# Tuning a nanobody against a Paraburkholderia putative OB-fold protein

The landmark of this site is a loop histidine, set between an arginine and a cysteine, whose ring can both pack and hydrogen-bond. It belongs to the target, a putative OB-fold protein from Paraburkholderia, and the binder is a 115-residue nanobody. All structures and binding effects here are computed, not measured, and may be mistaken.

Target sequence: MSHVIPDSIERPVWAIPGSIVYASDGSPRVMAGVCRHCGQSVFPPPKVCPACWEETIDKIEVPSTGTVYTYSVVHSGRAGWKTPYVLAFVDFKERNVRVAGIVQCPEGWRPELDSIVRVGTGIVCNDANGEPVYAHCFLPE

Starting nanobody: QVQLVESGGALVQPGGSLRLSCAASGFTDSIKVARWYRQAPGKEREWVAGMNSQINYISYEDSVKGRFTISRDDARNTVYLQMNSLKPEDTAVYYCNVYAKTDYWGQGTQVTVSS

A model of the two together, with the target as the first chain:
């Protein structure tokens, strides 16, 4: 089961600000970075390129689906996050970038290595005001 | 013996078009990341356009978006800059650049846009 941001939420709070945009087809897309100088792809997009130290990072959309590299079940994770949760490392080969994210899936479902997952969004915790905090996630295709 | 040789610079009227070429030689692999820069007299060199063919990504400086197009021919190891709707402020020496473990620069080609 995926958690889509309701249309009524005008300005959702993101765990990683700027990590999601919506493509023209309405699908959520993760935003990665690419260095205009050395070509390094990176997530999340930093201000300074970690490979060549230039401030030449452009933000780029990755495709809506990626390939599972690996996953783990996290039993003791970030404060405020409900555990256990499945953390997947997903390759977006078209952009040469690997993105970590929580798997939002029906009970009992687990990603298989090399299988395809879809980018979505979900609630990972609540902030100090009790408002939901959103992050990118991965879903069964 | 890496070389980048730009060509195609010319005098052209406002609204005209030019196609710049950057022939690369001495590289053992095909060009993966290529860029164009320009330098007007008395100004700092500025980035114009870049191409990363490994991830199929092209980017442009705002003032040239929609007018300039970067492309490449892998078989000829050549990078192009198609410049349309040229303006007097596009007048500059245009340099081809390739980044590998370091920057490689061509000698530049002069583009002059004047009536």

Numbering runs sequentially along each chain, with no antibody scheme. In the starting model, the binder's R35 (CDR1), Y99 and D103 (both CDR3) surround target H37, while framework W47 rests against target R36. From CDR2, N52 hydrogen-bonds to the backbone of target G39, I55 lies against target V34, E94 and R95, and Y57 covers target V34, D58 and I60.

Each design modifies the running best, and every change is on the binder.

## 1. R35Y and D103K

Together, R35Y and D103K are predicted to disfavor binding. Both original side chains pack against target H37, with R35 hydrogen-bonding to its backbone and D103 also bonding to that residue. The variant has no reliable pose, and neither change can be blamed separately. Both are dropped.

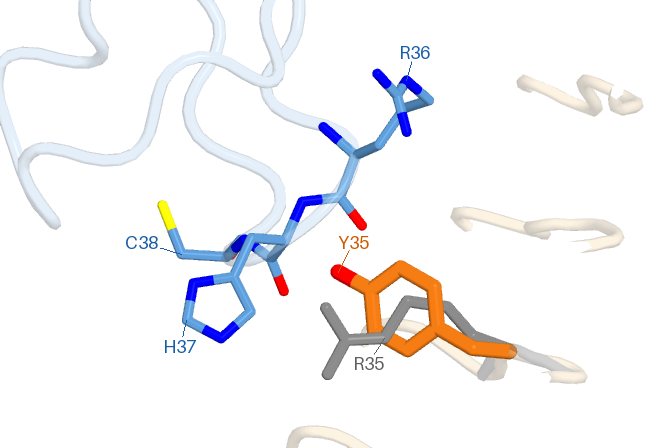
R35Y laid onto the earlier pose, with the old side chain gray, the new one orange, and target R36, H37 and C38 blue. Throughout, dashed lines are the polar contacts of just the one model drawn; the text follows the consensus of the predictions, so the two can differ.

## 2. N52S and D103F

For N52S with D103F, the computed verdict is a large loss. Serine may be too short for the bond N52 makes to target G39, and phenylalanine cannot reproduce the aspartate's bond to target H37. That is inference, since the model cannot place this variant with confidence. The start remains the running best.

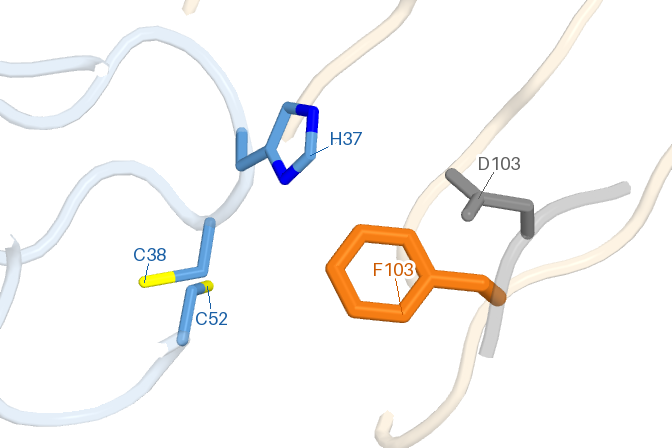
D103F beside target H37, C38 and C52.

## 3. R35W

R35W against the running best: a large predicted advantage to the running best. Arginine is long and flexible, able to lie along target H37 while donating a hydrogen bond to its backbone. No dependable pose emerges with tryptophan, whose rigid ring probably cannot do both jobs.

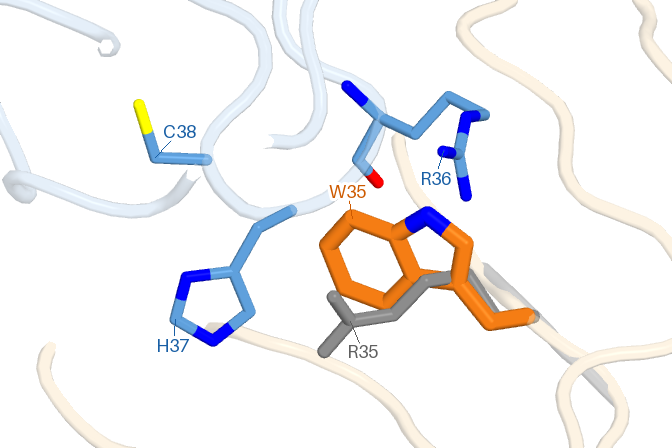
R35W overlaid on the earlier pose, near target R36, H37 and C38.

## 4. Y57W

The model estimates that Y57W sharply diminishes binding. Tyrosine suits this mixed patch of strand residues, offering a ring to target V34 and I60 and a hydrogen bond to target D58. Tryptophan's contacts are uncertain, but its bulk and differently placed donor may spoil that match. Y57 stays.

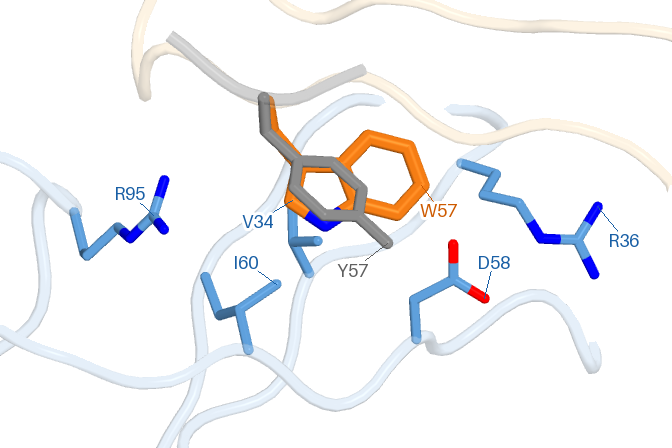
Y57W overlaid on the earlier pose, near target V34, D58 and I60.

## 5. D103L

Should the binder carry D103L, its affinity is expected to fall steeply. Leucine is roughly aspartate's shape, but its side chain cannot hydrogen-bond to target H37, and the variant finds no convincing pose. As a lone change, it suggests that this CDR3 position needs polar chemistry. D103 stays.

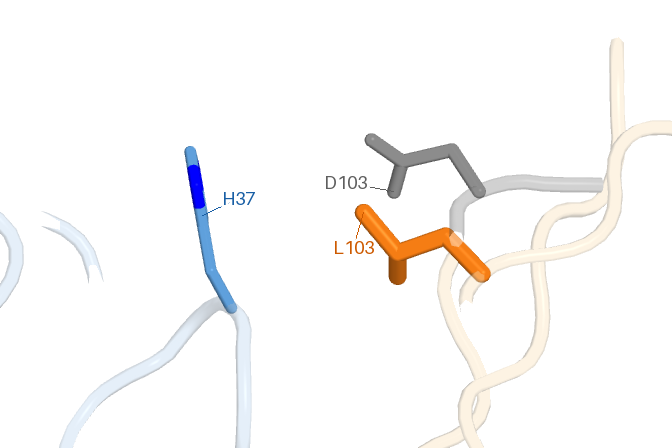
D103L beside target H37.

## 6. Y99W

The model says Y99W leaves the interface about as strong as before. Either ring packs against target H37 and C38, so aromatic surface seems to matter more here than the hydroxyl. With no gain, Y99 is kept.

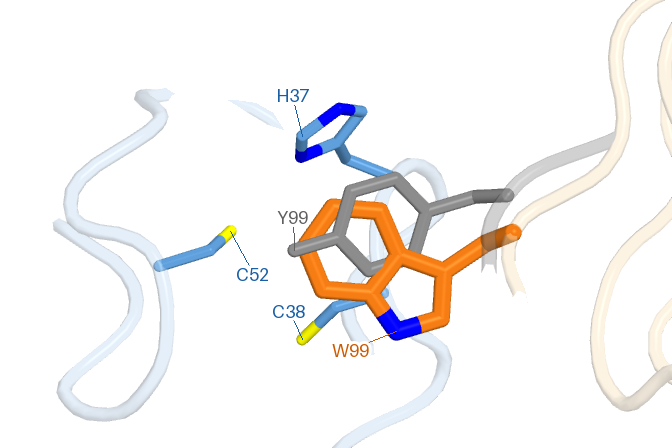
Y99W beside target H37, C38 and C52.

## 7. S53V and I58L

S53V and I58L, both in CDR2, are predicted to favor binding. Neither position holds a steady target contact before or after. Elsewhere, binder V33 gains packing against target C38, and R35 adds a bond to the backbone of target R36. Binder I55 loses its packing against target V34 and its backbone bond to target R95.

The loop may be settling differently, but the contacts do not reveal which change is responsible. Both enter the running best.

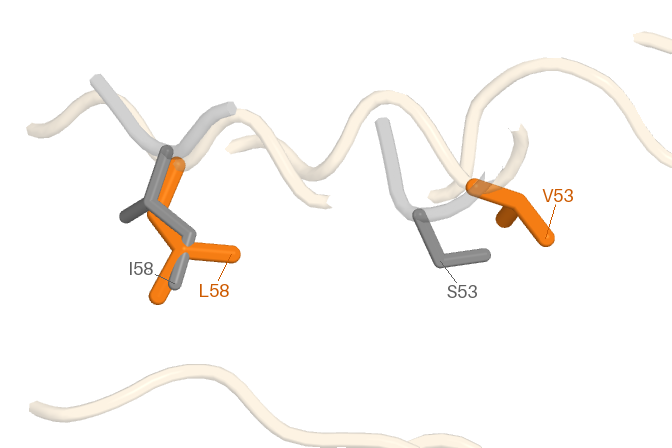
S53V and I58L, with no target residue close enough to draw.

## 8. R35D and N52H

R35D with N52H comes out as a predicted loss. The nanobody adopts a different pose, in which D35 forms a salt bridge with target R95 and H52 leans on target I60. These replace the bonds to the target backbone at R36, H37 and G39. A new salt bridge apparently does not repay giving up that grip, and the pair is discarded.

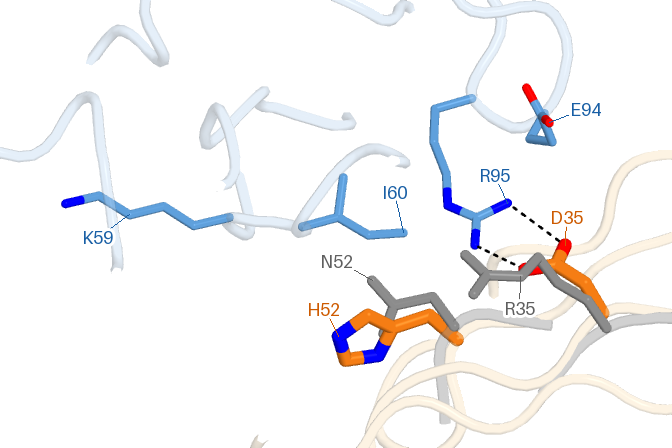
R35D and N52H, with the old binder laid onto the new pose, near target K59, I60, E94 and R95.

## 9. N52D and I55V

N52D plus I55V against the running best: the prediction heavily favors the running best. Aspartate lacks the amide donor that N52 probably offers target G39, and valine shortens the side chain resting on target R95. Either conservative-looking swap could be the cause, and there is no trustworthy pose to consult.

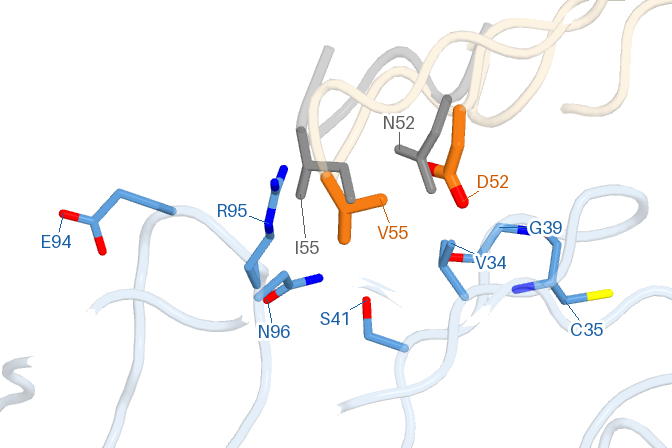
N52D and I55V overlaid on the earlier pose, near target V34, G39, E94 and R95.

## 10. Y57D and S59T

By the model's estimate, Y57D with S59T greatly reduces binding. Where tyrosine covers target V34, D58 and I60, aspartate only grazes I60, and its charge may repel D58. Threonine loses serine's faint contact with target R36 and D58, and binder W47 comes off R36. The missing ring is the likelier cause, though it is not isolated. Neither change is kept.

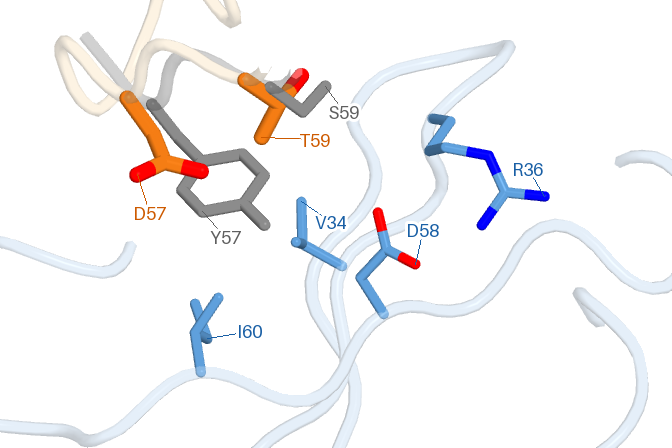
Y57D and S59T beside target V34, R36, D58 and I60.

## 11. Q54N and N56D

With Q54N and N56D in CDR2, predicted affinity rises. Position 54 gives up a fleeting contact with target G39 and N96, while position 56, previously without a steady partner, gains a backbone hydrogen bond to target R95. A negative charge near that arginine may help, although no salt bridge appears. Both changes carry forward.

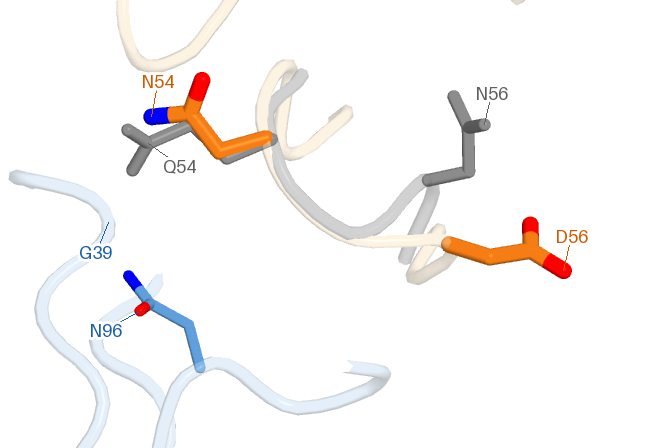
Q54N and N56D, with target G39 and N96.

## 12. N52M

According to the model, N52M weakens the interface. Methionine packs against target V34 and G39 but forfeits the hydrogen bond to the G39 backbone. Added nonpolar contact seems a poor trade for satisfying a backbone polar group, so N52 stays.

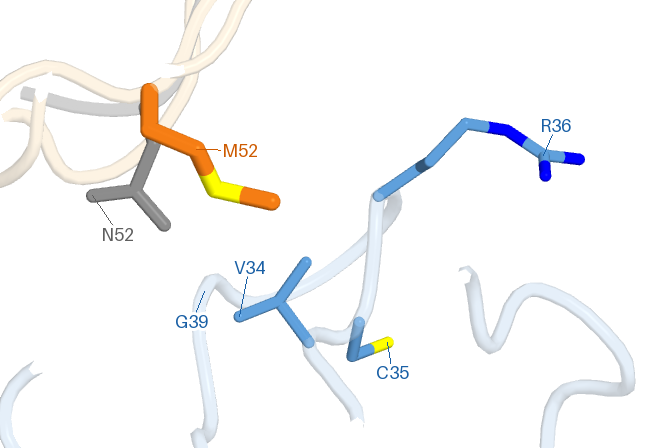
N52M beside target V34, C35, R36 and G39.

## 13. D56N

D56N is predicted to disfavor binding. Restoring asparagine removes the backbone bond to target R95 and leaves no lasting contact. Because binder N54 is still present, this isolates a benefit of the aspartate, which is retained. Both residues have the same backbone atoms, so the side chain presumably acts through charge or loop shape.

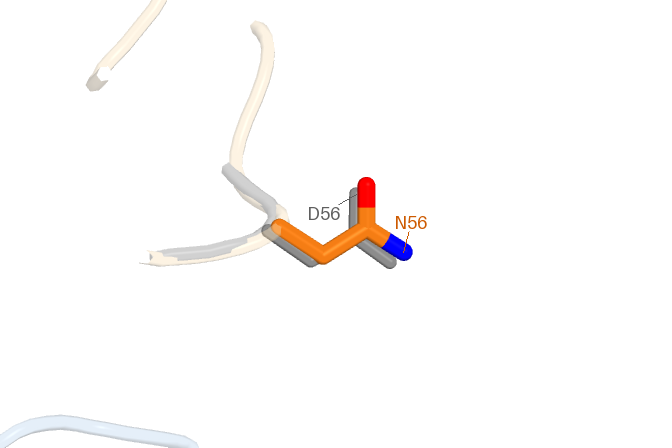
D56N, with no target residue near enough to show.

## 14. V33A

The computed verdict on V33A is a large loss. In CDR1, valine packs against target C38, whereas alanine merely brushes the stretch from R36 to G39. The branched side chain likely fills a space that a lone methyl cannot. V33 stays.

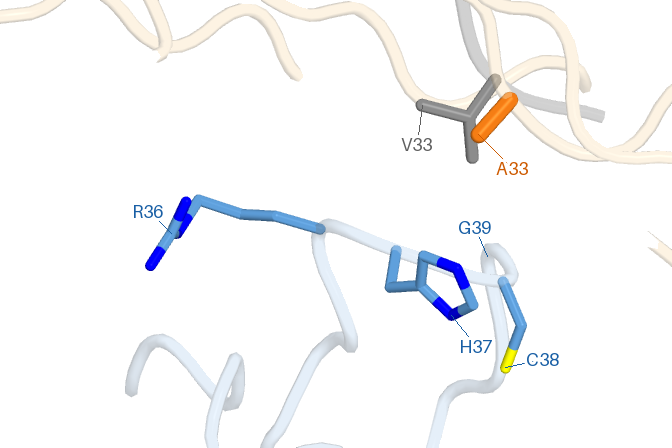
V33A beside target R36, H37, C38 and G39.

## 15. S59N and Y99P

S59N with Y99P against the running best: the running best leads by a wide predicted margin. S59 only skims target R36 and D58, while Y99 lies against target H37 and C38. Proline removes that aromatic ring and may distort CDR3, making it the stronger suspect, but the changes come together and the pose is unresolved.

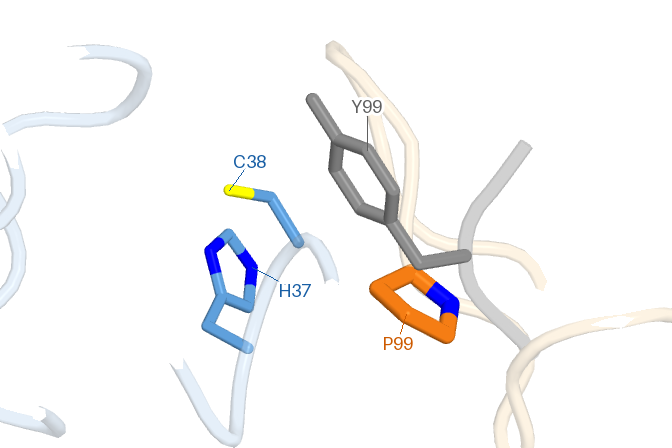
Y99P overlaid on the earlier pose, near target H37 and C38.

## 16. S59F

The model estimates that S59F boosts binding. Serine's glancing contact with target R36 and D58 gives way to a ring packed against R36. Aromatic faces suit arginine's flat, charged end and its aliphatic stem, which plausibly explains the gain. F59 joins the running best.

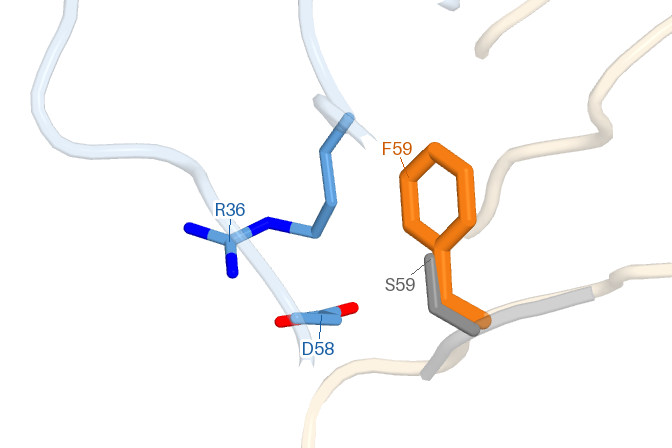
S59F beside target R36 and D58.

## What this target wants from a binder

Design 16 is the overall best, carrying S53V, Q54N, N56D, I58L and S59F, all in CDR2. It is predicted to bind far better than the start, with a confidently modelled interface.

Final nanobody: QVQLVESGGALVQPGGSLRLSCAASGFTDSIKVARWYRQAPGKEREWVAGMNVNIDYLFYEDSVKGRFTISRDDARNTVYLQMNSLKPEDTAVYYCNVYAKTDYWGQGTQVTVSS

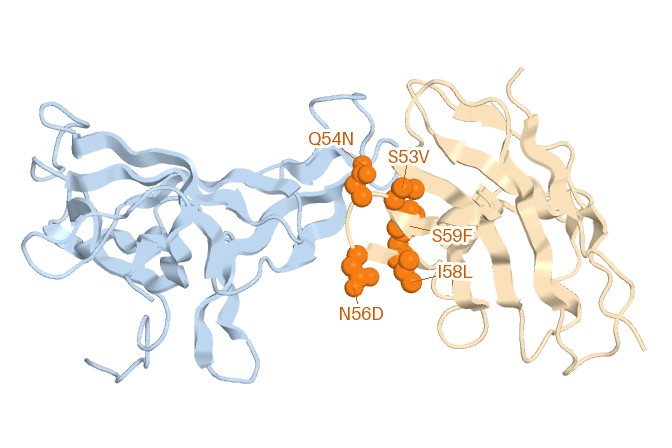
The final complex, with the target pale blue, the binder pale orange, and side chains that differ from the start as orange spheres.

The predictions favor a polar grip on the target's R36 to G39 stretch: binder R35 and N52 bonding to its backbone, and D103 to H37. Around that grip, they favor valine at binder position 33 against target C38, and tyrosine or tryptophan at 99 against target H37 and C38.

In CDR2, they favor Y57 over target V34, D58 and I60, aspartate at 56 by target R95, and phenylalanine at 59 against target R36. Binder I55 supplies packing against target V34, E94, R95 and N96 in the final model. V53 and L58 help as a pair, apparently indirectly.

The predictions argue against trading hydrogen bonds for hydrophobic bulk at binder positions 35, 52 and 103, shrinking V33, or enlarging Y57. Removing the aromatic ring at 57 or 99 also looks risky, although that evidence comes only from paired changes.